# A minibinder for adenylate kinase

The target was adenylate kinase, an enzyme that transfers phosphate between adenine nucleotides. The site comprised several helices and neighbouring loops, and the starting design was a 65-residue minibinder with three helices.

Target sequence: MLVMTTNHRLIYLIGAPGAGKSTMMAHLTDCFDREHVPGTDTAPAYDLLKYTDGEVAGVELGKRRPKFSGTDALPASIIEKAIPWLNTKPFRLVFAEGARLANKRFLDAAVAAGYEVHLGWLNHPDVDAWRAARSAEVGKVQSESWVKGRVTAVTKLVENYINRPERGVKVYVGGPEQLTSDMEHLLG

Starting binder: SRREARFAAQVRAVFPSATQSNVDRAARRMLAILERNGGELPESPEDAAHFVIMQVLDEDEERAQ

Structure prediction before any mutation:
Amino acid sequence: MLVMTTNHRLIYLIGAPGAGKSTMMAHLTDCFDREHVPGTDTAPAYDLLKYTDGEVAGVELGKRRPKFSGTDALPASIIEKAIPWLNTKPFRLVFAEGARLANKRFLDAAVAAGYEVHLGWLNHPDVDAWRAARSAEVGKVQSESWVKGRVTAVTKLVENYINRPERGVKVYVGGPEQLTSDMEHLLG
Amino acid sequence: SRREARFAAQVRAVFPSATQSNVDRAARRMLAILERNGGELPESPEDAAHFVIMQVLDEDEERAQ
């Protein structure tokens, strides 16, 4: 039996630097042929994801690249363009990772537009590991208070939804293997 | 201050439709972060401004509830 989805899905992966978000995103999306499409006045940049016959399956927002992949390849101002674009429902599957759109404003807008929203939280073990990874990524030693603020922001984002199914965002928590296992069915 | 005004301009660049009140709150918070971090932002001005304005907007939504 062929199961066809008619719903629009946003699949967003969040977590600490070095938690495996880009690796998990690759596990989910490497079955597709990938073509980068630059942004326009009305649309964010994205990688188009295609089946082998050339039909479009969906997009990943931003650009896959070795560093600062996904939405981190987009301008920090992108949210005001991204929301109206998302509301036109141009693609059935929208994948995202990275910081630029990992916020309540974007996720709530997707729910209001009628998307099934799936938020994968790659739960990183602790503040010290986050601090070390972020310091290496940025090239500056991060203060403990700044990193704690970053950790709190991600935790608070998840807490808006994790025990509040009426808010329309389904939350998945775990390491990369657990989340891949829990979320891979969303492609079909 | 001049630094605060520069931070406010950066916040406005990141979120053009933000209210002036929220821009000003975000800029003051960026200045506080700068001072607590020894006179240097812990990330680029763009990334710091993005982080701070999103926090300010979330706080406004919580107050409105």

All structures and binding effects described here were computed, and none was measured. Each candidate was made by mutating the incumbent, the best binder up to that point, and was compared with it.

## Salt bridges at the edges

The first candidate carried E61K in helix 3, where the glutamate had formed salt bridges with target K104 and R105. Predicted binding was greatly reduced. No reliable bound arrangement emerged, plausibly because lysine turned attraction to these positive residues into repulsion.

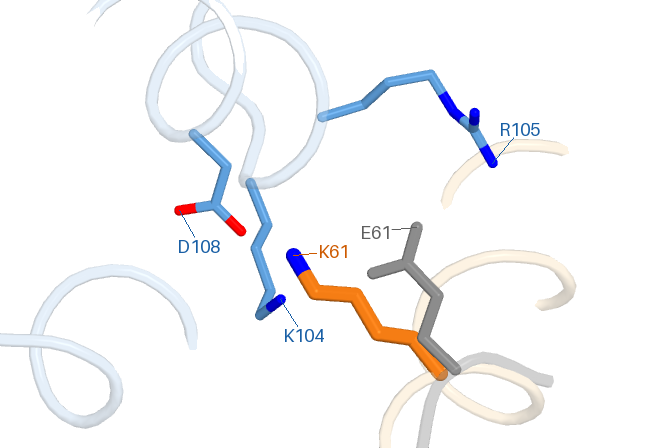
E61K is overlaid on the earlier design's pose, with the old side chain in gray, the new one in orange and target K104, R105 and D108 in blue. Here and below, any dashes link polar atoms that lie close in one sampled model; a bond that most other predictions lack is treated as absent in the text.

E40W replaced a glutamate in the loop before helix 3 that had paired with target K140. This candidate came out far behind in the prediction, and its placement was uncertain. Either the lost charge or the difficulty of accommodating a hydrophobic side chain in this loop could have been responsible.

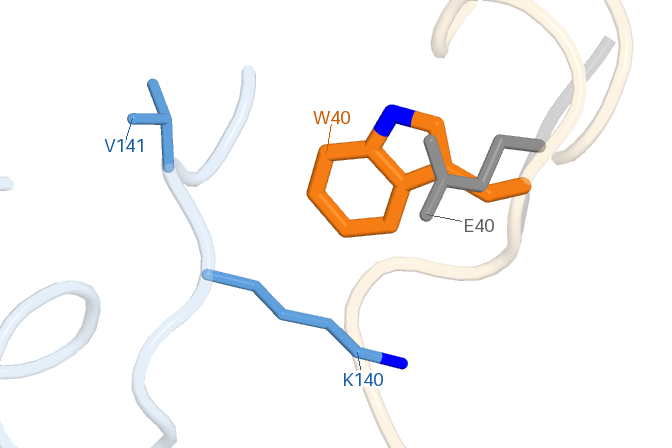
E40W is shown with target K140 and V141.

## Helix 3 and the flanking loops

F51D changed a helix 3 phenylalanine that had rested against target W146, R150 and A153. The mutation was predicted to be very harmful. New contacts could not be assigned, but a small, charged aspartate was probably a poor substitute for a ring covering nonpolar surface, even with an arginine nearby.

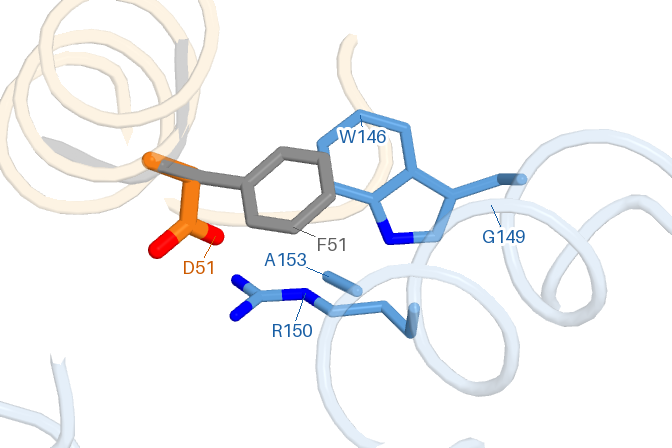
F51D is overlaid on the earlier design's pose beside target W146, G149, R150 and A153.

F15H/D47W/D58S altered the first loop and helix 3. Binder F15 had packed against target I79, E80 and R105, while D47 had formed a salt bridge with target R100 and D58 had only grazed target K104. The candidate was expected to be a much weaker binder, and it had no dependable position on the target. Lost packing and a lost charge pair were both reasonable explanations, but their effects could not be separated.

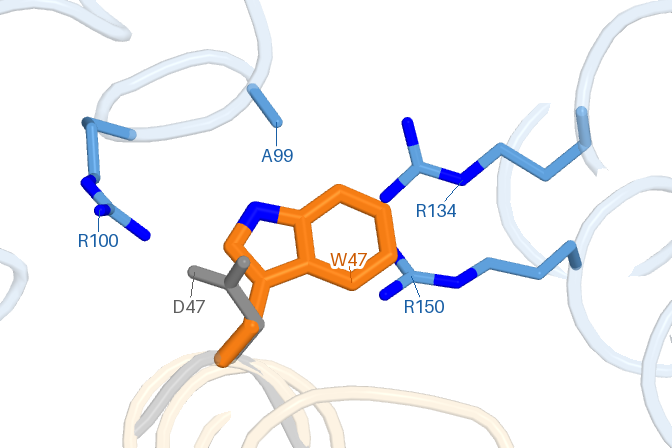
D47W is overlaid on the earlier design's pose beside target A99, R100, R134 and R150.

E40L/E46D/E62A changed three glutamates. Binder E40 and E62 had paired with target K140 and K156, respectively, and E46 in helix 3 had lain against target A76 and hydrogen-bonded to its backbone. Predicted binding was reduced, though less severely than in the preceding candidates. The bound geometry was unresolved. Removing charges may have weakened attraction to the lysines, and the shorter aspartate may have fallen short of the backbone.

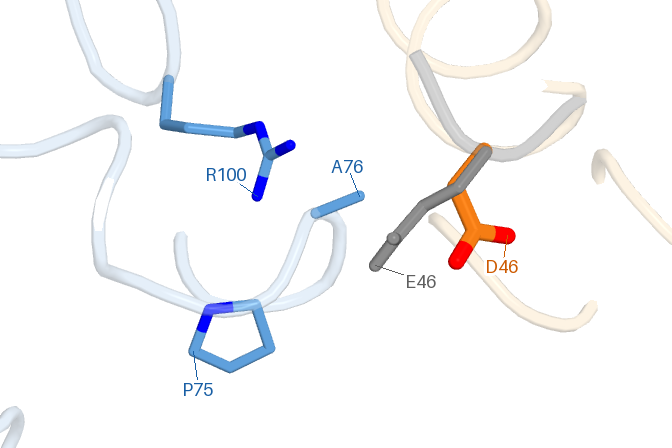
E46D is shown with target P75, A76 and R100.

## The periphery of the interface

N22Q/R36K/E61D combined two mutations in helix 2, at positions without persistent target contacts, with a shortening of the acid that had bridged target K104 and R105. It came out ahead in the prediction and became the incumbent, so all three mutations were carried forward. Binder Q22 still had no lasting contact, K36 brushed target S145, and D61 kept only the salt bridge to target R105.

These contacts did not explain the gain, and no single mutation could be credited. Comparison with E61K nevertheless suggested that negative charge mattered more at position 61 than side-chain length.

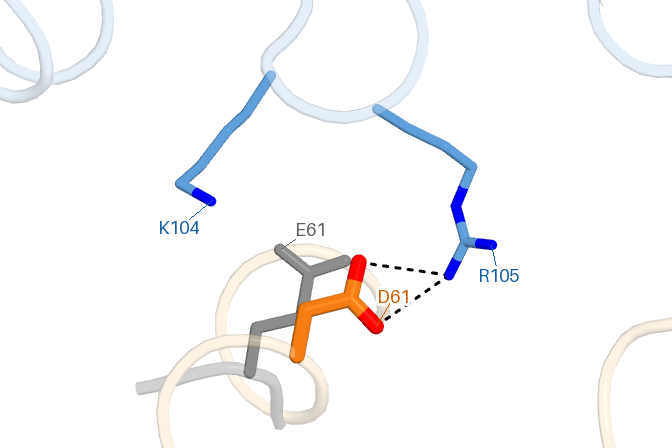
E61D is shown with target K104 and R105.

R2E reversed a charge in helix 1, where the arginine had made no sustained contact with the target. Predicted binding was essentially unchanged, and the mutation was not kept. The glutamate also stayed clear of the target, which probably accounted for the tolerance.

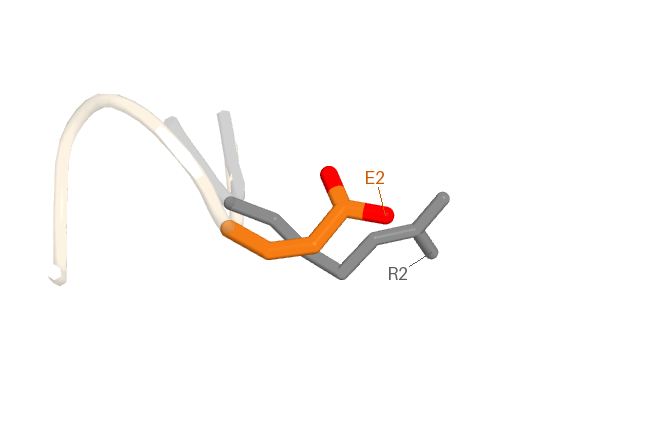
R2E is shown with no target residue close enough to be drawn.

## The binder's loops

F15H/S17R/P42I involved both loops. Binder F15 had covered the patch around target I79, and S17 had hydrogen-bonded to target E80. Binder P42 had leaned on target W146 and made a backbone hydrogen bond to target Q142. Together the mutations were predicted to be very harmful, and no trustworthy complex was obtained. Proline restricts the backbone, so its removal may have loosened that loop, although changes in the other loop could have mattered as much.

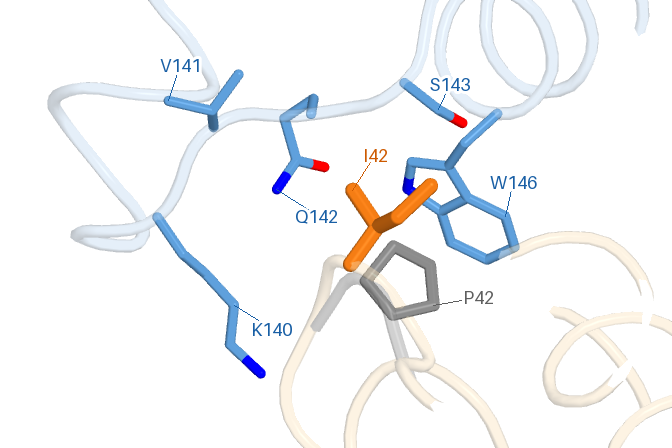
P42I is overlaid on the earlier design's pose beside target K140, V141, Q142, S143 and W146.

E43W removed a loop glutamate that had formed salt bridges with target R134 and R150, besides packing against and hydrogen-bonding to target W146. The candidate fell far behind the incumbent in the prediction. Its contacts were indeterminate, but a bulky, neutral ring presumably could not replace a carboxylate shared between arginines.

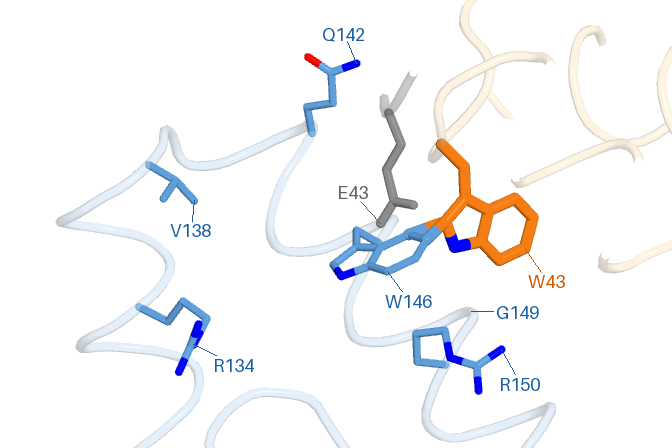
E43W is shown with target R134, V138, Q142, W146, G149 and R150.

V14E/E43Y/D61Y replaced the same glutamate, along with a helix 1 valine that had touched target A76 and the aspartate paired with target R105. Predicted binding dropped sharply, leaving the binder's orientation in doubt. The result was consistent with a need for acids at positions 43 and 61, although placing a charge against target A76 may also have contributed.

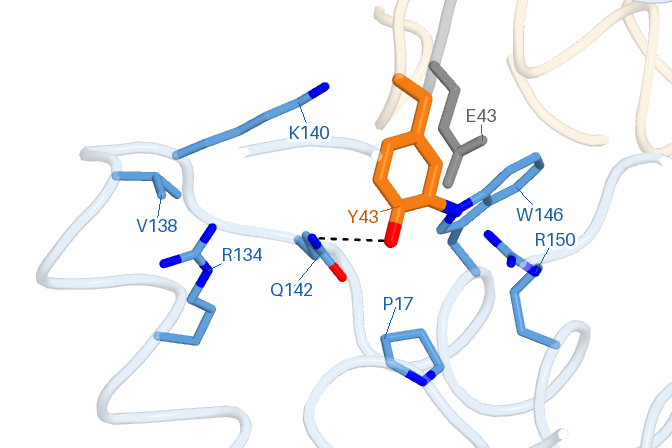
E43Y is shown with target P17, R134, V138, K140, Q142, W146 and R150.

## Packing around target W146 and R105

F51W enlarged the helix 3 ring that, in the incumbent, lay against target W146, G149, R150 and A153. A much weaker binder was expected, and it could not be placed with confidence. Since aspartate had also fared badly here, the site appeared to favor both the nonpolar character and the particular size of phenylalanine.

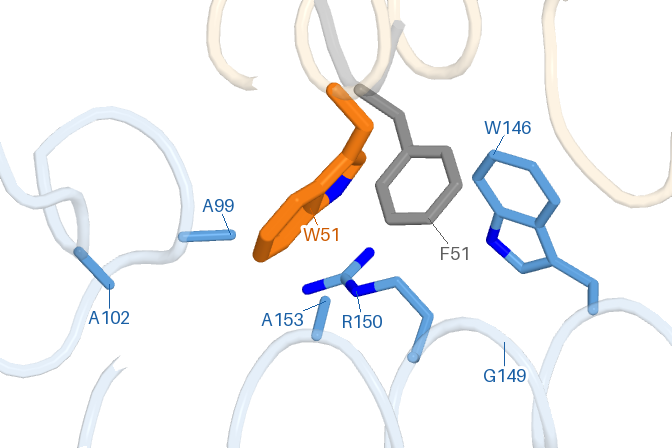
F51W is shown with target A99, A102, W146, G149, R150 and A153.

F15N/N37T/M54Q again changed the ring beside target I79. It also replaced N37 in helix 2, which had hydrogen-bonded to target S143, and M54 in helix 3, which had rested on target N103 and R105. The combination was predicted to be strongly harmful. No clear binding mode remained, perhaps because polar amides could not reproduce the packing of phenylalanine and methionine, or because threonine could not maintain the hydrogen bond.

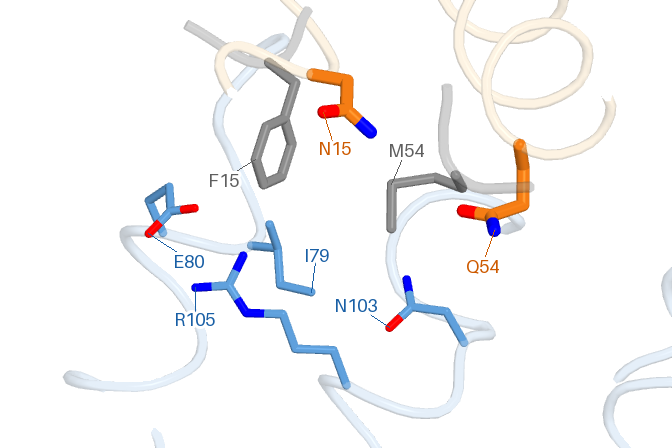
F15N and M54Q are shown with target I79, E80, N103 and R105.

I33W/P42F/H50V put aromatic rings at a helix 2 position and a loop position that had both contacted target W146. It also removed a helix 3 histidine that had packed against target A76 and R100 and hydrogen-bonded to the latter's backbone. In the prediction this candidate trailed by a wide margin, without a settled bound structure. Crowding around target W146 and loss of the histidine's contacts were both possible causes.

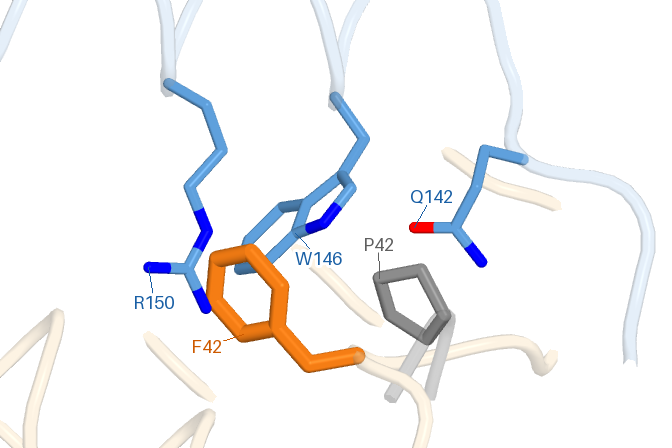
P42F is overlaid on the earlier design's pose beside target Q142, W146 and R150.

F15M/L57K/D58N changed residues surrounding target R105. Binder F15 and the helix 3 residue L57 had packed against it, while D58 had lightly touched it and target K104. Predicted binding was much reduced, and the new contacts were uncertain. Adding a lysine and removing an acid may have made this region too positive, and methionine lacked the flat face of phenylalanine.

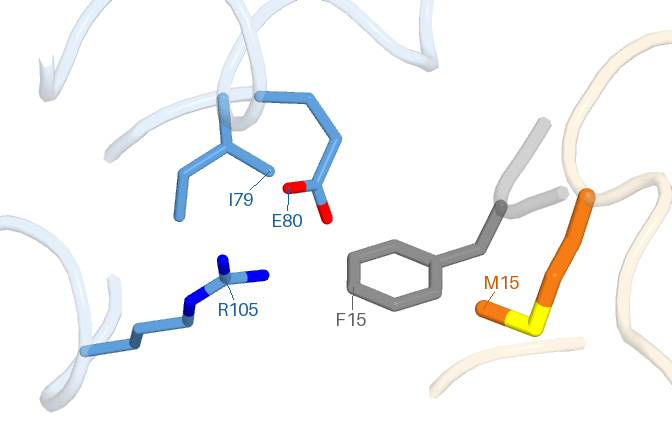
F15M is shown with target I79, E80 and R105.

A48V enlarged a helix 3 alanine that had scarcely reached target W146. Predicted binding was improved, and this candidate became the incumbent. The valine packed against the tryptophan, suggesting that its added methyl groups filled spare room. Elsewhere, binder N37 gained hydrogen bonds to the backbone of target V141 and S143. Binder S17 and L41 lost their backbone hydrogen bonds to target E80 and K140, respectively, and binder E43 lost its hydrogen bond to target W146. The benefit may therefore have reflected a wider adjustment as well as local packing.

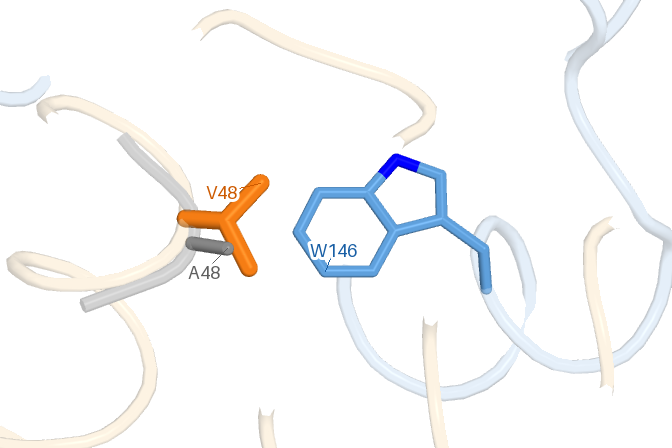
A48V is shown with target W146.

## The whole interface

The best design overall carried N22Q/R36K/A48V/E61D. It came out far ahead of the starting binder in the prediction, and its interface was modelled with confidence.

Final binder: SRREARFAAQVRAVFPSATQSQVDRAARRMLAILEKNGGELPESPEDVAHFVIMQVLDEDDERAQ

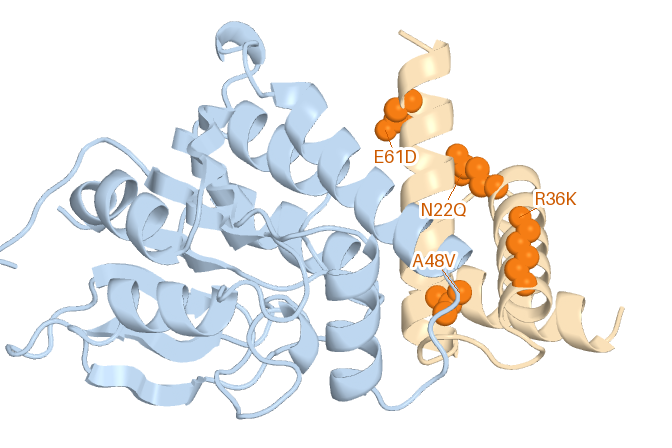
The final complex is shown with the target in pale blue, the binder in pale orange and the side chains that differ from the start as orange spheres.

The predictions favored closely fitted nonpolar side chains around target W146, supplied by binder I33, P42, V48 and F51. Single mutations supported valine over alanine at 48, and phenylalanine over aspartate or tryptophan at 51. A second nonpolar group, binder F15, M54 and L57, covered the region around target R105, although these residues were only changed alongside others.

They also favored acids facing the target's arginines: binder E43 with target R134 and R150, binder D47 with target R100, and binder D61 with target R105. Hydrogen-bonding side chains at binder S17, N37, E46 and H50, with V14 against target A76, completed the interface. Glutamate also appeared preferable at binder position 40, although its salt bridge was absent from the final model.

The changes to avoid, according to the predictions, were positive charge near target K104 and R105, polar replacements in the nonpolar patches, and large rings in place of paired acids or residues that already fitted closely.